# Helix-by-helix notes on a predicted minibinder interface with a holo-[acyl-carrier-protein] synthase

## The covered surface

The binder covers a patch of the target built from helices, an edge strand and loops, where greasy side chains lie among charged ones. The target is holo-[acyl-carrier-protein] synthase from Nitrospirota, an enzyme family that attaches the phosphopantetheine arm to acyl carrier protein. The binder is a 65-residue, three-helix minibinder. Nothing here has been tested at the bench: the structures and all effects on binding are model predictions, and whether any design really binds is unknown.

Target sequence: MVLHQGIDIVNIPKFTEFCVRHAAAMDDIFTANEIASSKEYRRSADRLAGRFAAKEACLKALGIGFTGSSAFGVLKQVEIKNKPSGKPEITLHGFVMSVCKRKNINGFNVSISHSGDYAVSMVTLTEE

Starting binder sequence: FEEPDIIAGPGAIRLAARVPGVTKEDFNLFMDAVIPGYPSVRTEEDKARFKKAMYDAFQELKKQQ

Predicted structure:
């Protein structure tokens, strides 16, 4: 068993300001479901920044770089949902899912926290 | 391209390259948002090197349109 880990930290106000300046970025980062479910919470900026950090942490764990053959739109291919308990979970799509299949990665775990101006996410992927 | 290893937010740069009208100032704002995820980027000199490297990558990705 091999563990692949990634962690990411995001400044919430600066991430939010970028998204306000560039509204089109939201549709490139998040699925419609992610946007809608985040708006259901009073602290939607925290939730969106945390989900962005989780997507980045997942890509870091997979070693997916910004050069080479990586497909565009990979951030949306890492989808974050919450169970009724509030526990976040990852659903993978498209190219990102195919990378996981090729690497025999079948365990996907995420944890998200917020404190002050920062969101932090850690992703652990299990290779069998 | 001589960047820190690919653990540097590859999604952020690809995102910036897809969004029309991202100025250098907006790009730097976005980099400041993600720099906390890179503990080796500590000094203002580190940040300047990081931003330059990321801006060069961003420009290259825009050319692939």

On the target, F15, F18, F52, F66 and F72 supply aromatic surface, K14, R21 and K60 positive charge, and E17, D28 and E56 negative charge. The strand residues I9 and N11 offer backbone for pairing.

Three parts of the binder meet this patch. Helix 1 runs past the target's E56, F66, F72 and D28, using G11, A12, R14, L15 and R18. The loop after it sets V19 and V22 near H22. Helix 2 brings D26 to R21, and L29, F30, A33, V34, P36 and G37 to the aromatic groove and the strand. Helix 3 adds only A57, against F66.

Each mutant below is compared with the working design, the best predicted binder so far.

## Helix 1, the loop and the helix 2 groove

The first mutant carries the replacement G11R in helix 1, and it is a poorer predicted binder than the starting design. G11 makes a backbone hydrogen bond to the target's E56. With arginine the model cannot place the binder confidently, so the new contacts are unknown. Arginine is far larger than glycine, but the contacts do not show whether size is the cause. G11 stays.

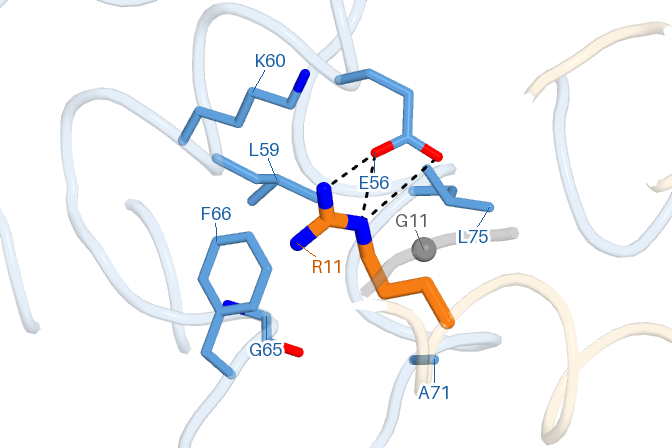
Close-up of G11R, with the old side chain gray, the new one orange and target residues including E56, L59, G65 and F66 blue. Each close-up shows one of several predicted models, with close polar atoms joined by dashes; the discussion ignores those that don't recur across predictions.

The next mutant has L29A, in the middle of helix 2. The predicted effect is negative. L29 packs against the target's K14, E17, F18 and R21; the alanine version has no reliable predicted placement. Alanine is smaller and offers less nonpolar surface, which probably weakens this contact. L29 is kept.

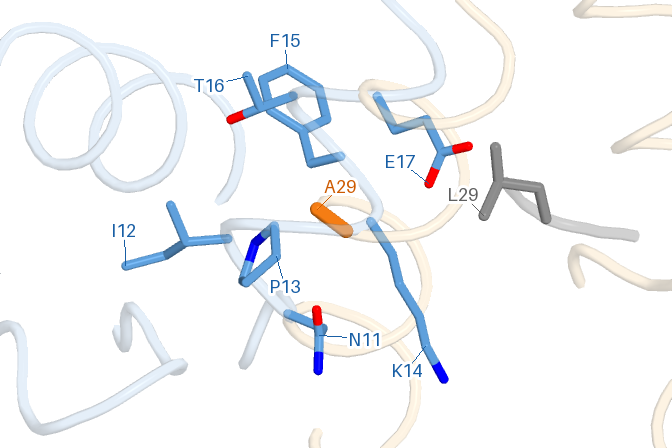
Close-up of L29A, with the mutant laid onto the earlier design's pose and target residues including K14 and E17 drawn.

Three replacements come together in the following mutant: E3A and R18V in helix 1, and V22I in the loop. Together they are predicted to be harmful. E3 has no steady target contact, R18 forms a salt bridge with D28 and packs on F72, and V22 packs on F18 and H22. Valine has no charge to offer D28, a plausible contribution to the loss, though the three effects cannot be separated. None is carried forward.

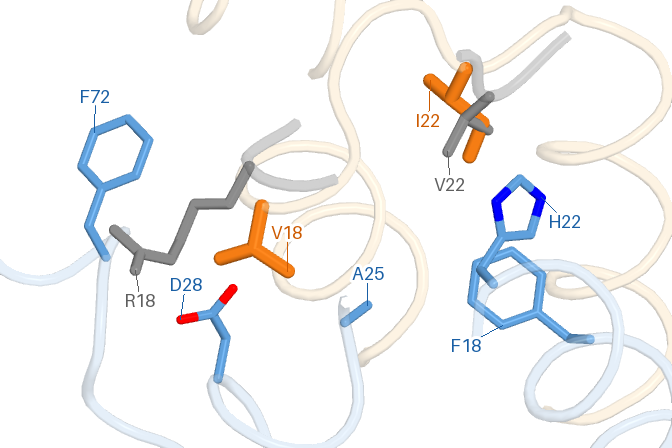
Close-up of R18V and V22I, with target residues F18, H22, A25, D28 and F72.

R14E, R18Y and L61Q make up another mutant, and its computed binding goes down. In the working design the side chain of R14 hydrogen-bonds to the backbone of F66 and packs on its ring, R18 pairs with D28, and L61, in helix 3, only grazes F66. The mutant's interface is not confidently modelled. Losing two positive charges, one of them opposite D28, may contribute, but no single replacement can be blamed. The working design is unchanged.

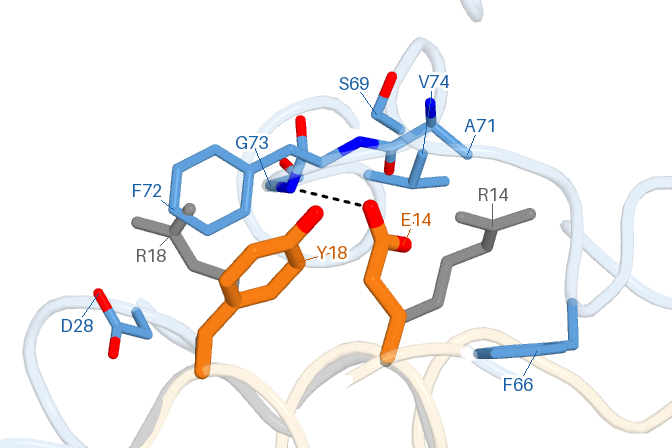
Close-up of R14E and R18Y, with target residues including D28, F66, S69 and F72.

A33S changes one small residue of helix 2 into another, and the mutant is predicted to bind worse. A33 pairs backbone to backbone with N11 and packs on K14 and F15. What serine does there is unclear, because its pose is uncertain. Its hydroxyl makes the side chain more polar, which may suit the contact with F15 less well. A33 remains.

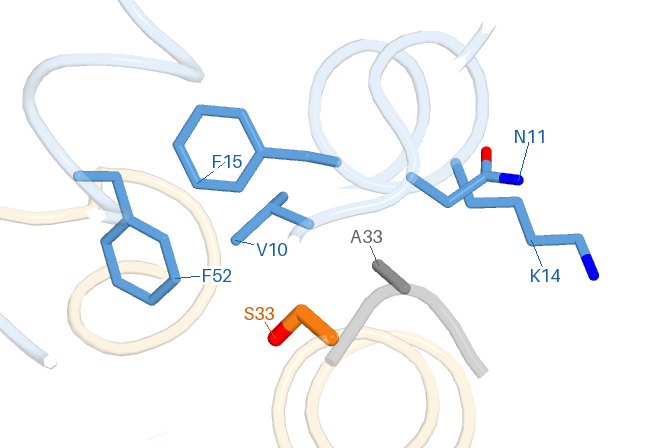
Close-up of A33S, with the mutant laid onto the earlier design's pose and target residues including N11, K14 and F15 drawn.

## The start of helix 1 and the edges of the interface

I7A lies near the start of helix 1, and this mutant is a far better predicted binder. I7 has no steady contact with the target; A7 only brushes T67, while the unchanged R14 now also packs on F72. A large nonpolar side chain with no partner may have been of little use here, but these small contact changes do not fully explain so large an effect. The working design now carries A7.

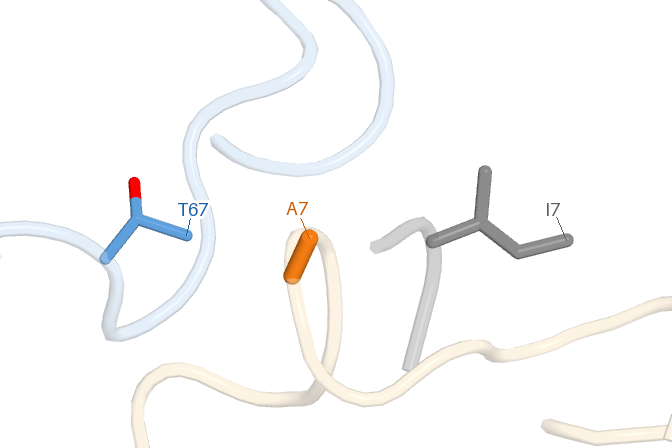
Close-up of I7A, with the old binder laid onto the new pose and target residue T67 drawn.

V22I is now tried alone on the new background, and computed binding drops sharply. V22 touches both F18 and H22, whereas I22 keeps only F18. Elsewhere, A8 gains K60 and P10 gains F66, but A12 loses its backbone hydrogen bond to E56, R14 loses F72 and V19 loses A25. The extra bulk may shift how helix 1 sits. V22 is retained.

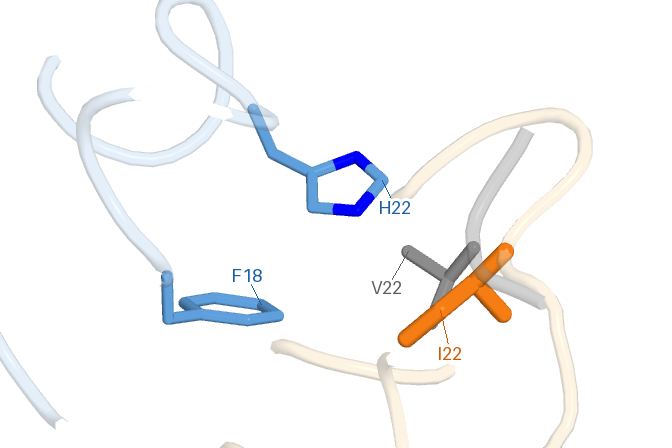
Close-up of V22I, with target residues F18 and H22.

A57Y, in helix 3, is next, and it is predicted to be strongly harmful. A57 packs on F66 as a small side chain. No dependable placement emerges with tyrosine, which may simply be too large for this close contact. A57 stays in the working design.

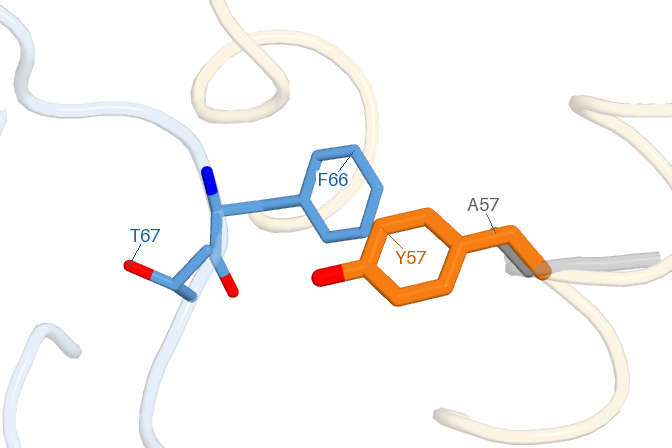
Close-up of A57Y, with the mutant laid onto the earlier design's pose and target residues F66 and T67 drawn.

G11R returns, this time beside A7, and the mutant is a much poorer predicted binder. G11 again offers a backbone hydrogen bond to E56, and the interface with R11 again cannot be modelled with confidence. The change at position 7 does not make this single replacement acceptable to the model, and the contacts give no clear reason. Glycine is kept.

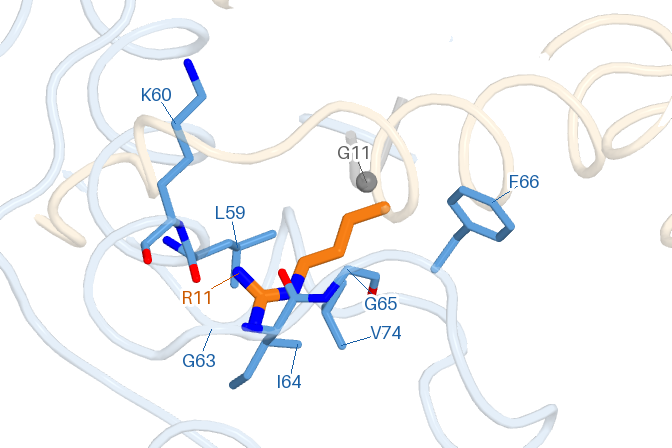
Close-up of G11R, with the mutant laid onto the earlier design's pose and target residues including L59, G65 and F66 drawn.

At the end of helix 2, G37F gives a mutant whose predicted effect is strongly negative. G37 pairs backbone to backbone with I9 and makes a further backbone hydrogen bond to K60. The model is unsure where the phenylalanine version sits. A bulky ring where glycine has no side chain probably disturbs this close approach. G37 is left in place.

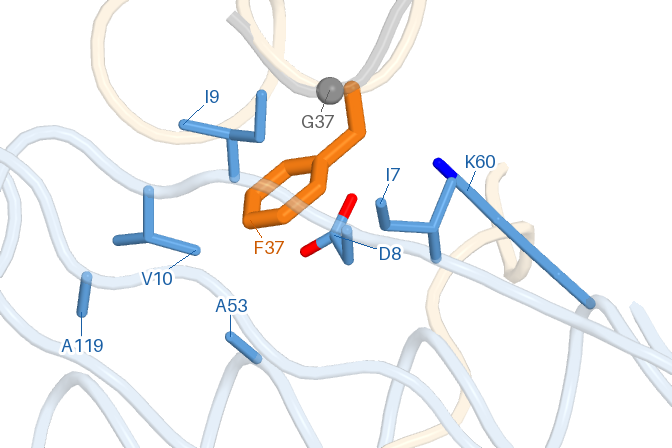
Close-up of G37F, with the mutant laid onto the earlier design's pose and target residues including I9 and K60 drawn.

## Helix 1 across E56 and F66

One mutant combines G11R, A16I and V22I, and it is a better predicted binder than the working design. R11 keeps the backbone hydrogen bond to E56, while its side chain packs on L59, I64, G65 and V74 and hydrogen-bonds to the backbone of G65, S69 and A71. I16 gains F18, and I22 holds both F18 and H22. R14 loses F72 and V19 loses H22. Arginine's long, polar side chain plausibly helps by reaching several partners, but the gain belongs to the set: R11 and I22 each fare badly alone on the preceding background. All three replacements are carried forward.

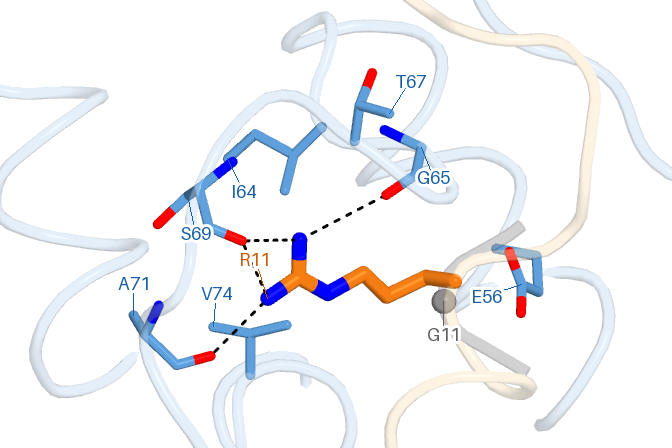
Close-up of G11R, with target residues including E56, G65, S69 and A71.

P4E, near the binder's first residues, is predicted to make binding much worse. Neither P4 nor E4 has a steady contact with the target, yet the whole predicted pose changes. The local contacts do not explain the result. P4 stays.

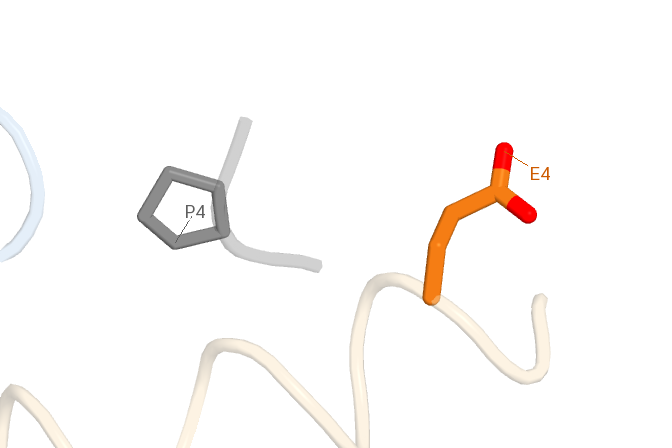
Close-up of P4E, with the old binder laid onto the new pose and no target residue close enough to be drawn.

A7N, R18M and A33F are then made together, and the mutant is predicted to bind far worse. A7 touches T67 and makes a backbone hydrogen bond to it, R18 packs on F72, and A33 sits against K14 and F15 while pairing with N11. The new contacts cannot be read reliably. Phenylalanine's size may be a problem at the tightly packed position 33, but the mutant does not isolate it. All three replacements are dropped.

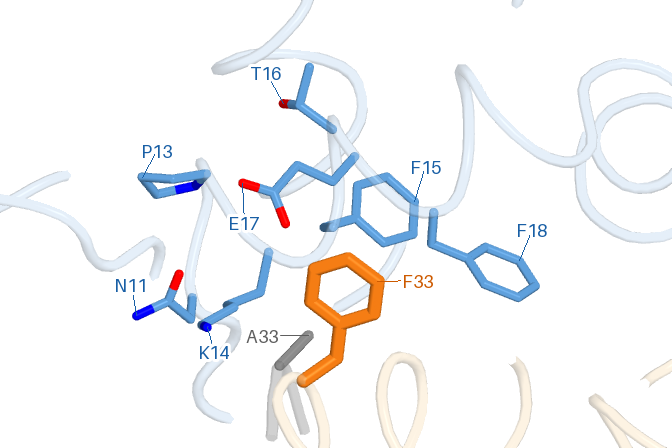
Close-up of A33F, with target residues including N11, K14 and F15.

With D5P, another replacement near the start of helix 1, predicted binding is essentially unchanged. Neither D5 nor P5 has a steady target contact, which fits a neutral result. The replacement looks harmless but brings no gain, so D5 is kept.

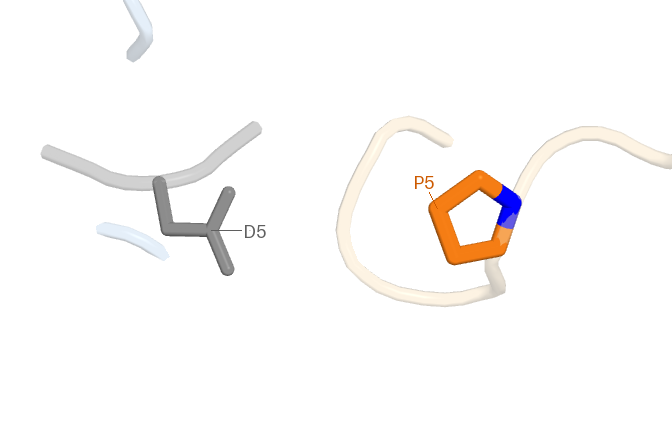
Close-up of D5P, with the old binder laid onto the new pose and no target residue close enough to be drawn.

P4E, R11Q and I13Q form a further mutant, a far poorer predicted binder. R11 has its broad set of contacts around E56, G65 and A71, and I13 packs on F66; the glutamine versions have no trustworthy pose. Glutamine lacks arginine's charge and isoleucine's nonpolar surface, which may hurt, but P4E alone is already strongly unfavorable. The working design keeps P4, R11 and I13.

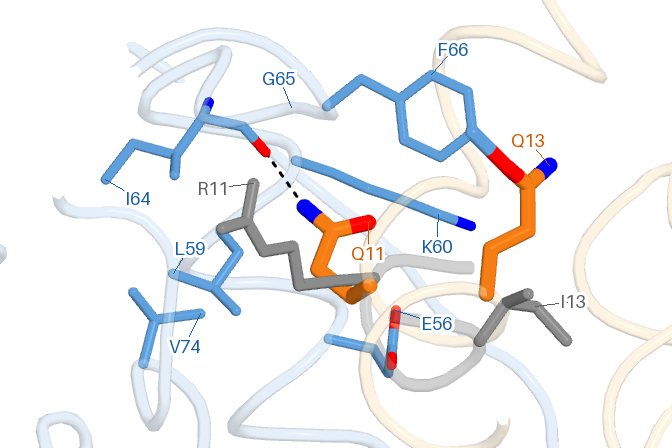
Close-up of R11Q and I13Q, with target residues including E56, L59, G65 and F66.

P10R places a second arginine beside R11, and the predicted effect is positive. P10 barely meets E56 and F66, and R10 has no steady contact of its own. Around it, R11 exchanges its backbone hydrogen bond for a salt bridge with E56, and V19 regains H22, while A7 loses T67 and G9 loses its backbone pairing with F66. The opposite charges of R11 and E56 may favor the new arrangement. R10 joins the working design.

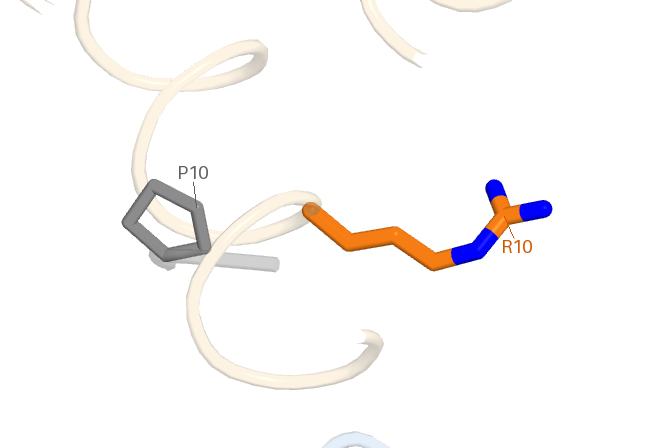
Close-up of P10R, with the old binder laid onto the new pose and no target residue close enough to be drawn.

## The assembled interface

The best design overall is this one, carrying I7A, P10R, G11R, A16I and V22I. It is a far better predicted binder than the starting design.

Final binder sequence: FEEPDIAAGRRAIRLIARVPGITKEDFNLFMDAVIPGYPSVRTEEDKARFKKAMYDAFQELKKQQ

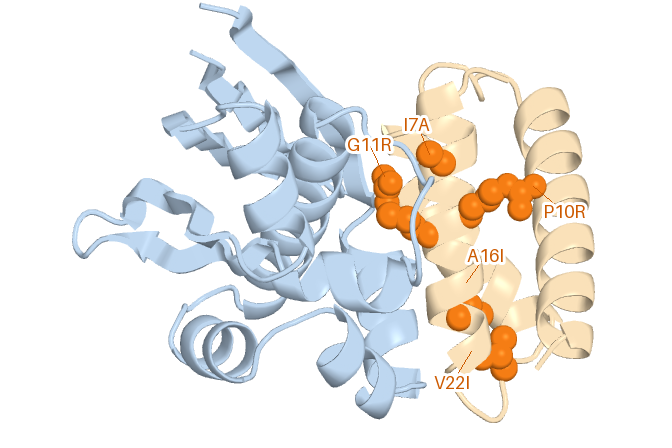
The whole final complex, with the target pale blue, the binder pale orange and the side chains that differ from the start shown as orange spheres.

## What this target wants from a binder

The predictions favor a helix 2 that fits closely into the target's groove. Position 29 needs a large nonpolar side chain against K14, E17, F18 and R21; alanine is predicted to be too little. Position 33 favors alanine: serine does worse, and phenylalanine appears only in a poor combination. Position 37 favors glycine, whose backbone meets I9 and K60. F30 and V34 supply nonpolar contact with the target's phenylalanines, and D26 answers R21 with opposite charge, though none of these three is tested by replacement.

On helix 1, arginine at position 11 can reach E56, L59 and A71, but it is favored only in company with isoleucine at 16 and 22. Isoleucine at 22 likewise depends on its surroundings. Arginines at 14 and 18 suit the surface around F66, S69 and F72, although their replacements are tested only in groups. Near the start of the helix, alanine at 7 is strongly favored over isoleucine, and arginine at 10 over proline, even without a steady contact of its own.

The predictions advise against a bulky side chain at 37 or at 57, where alanine meets F66, and against glutamate at 4, for reasons the contacts leave open. They also advise against judging positions 11 and 22 by single replacements alone, since the same side chain can be predicted harmful in one setting and part of a gain in another.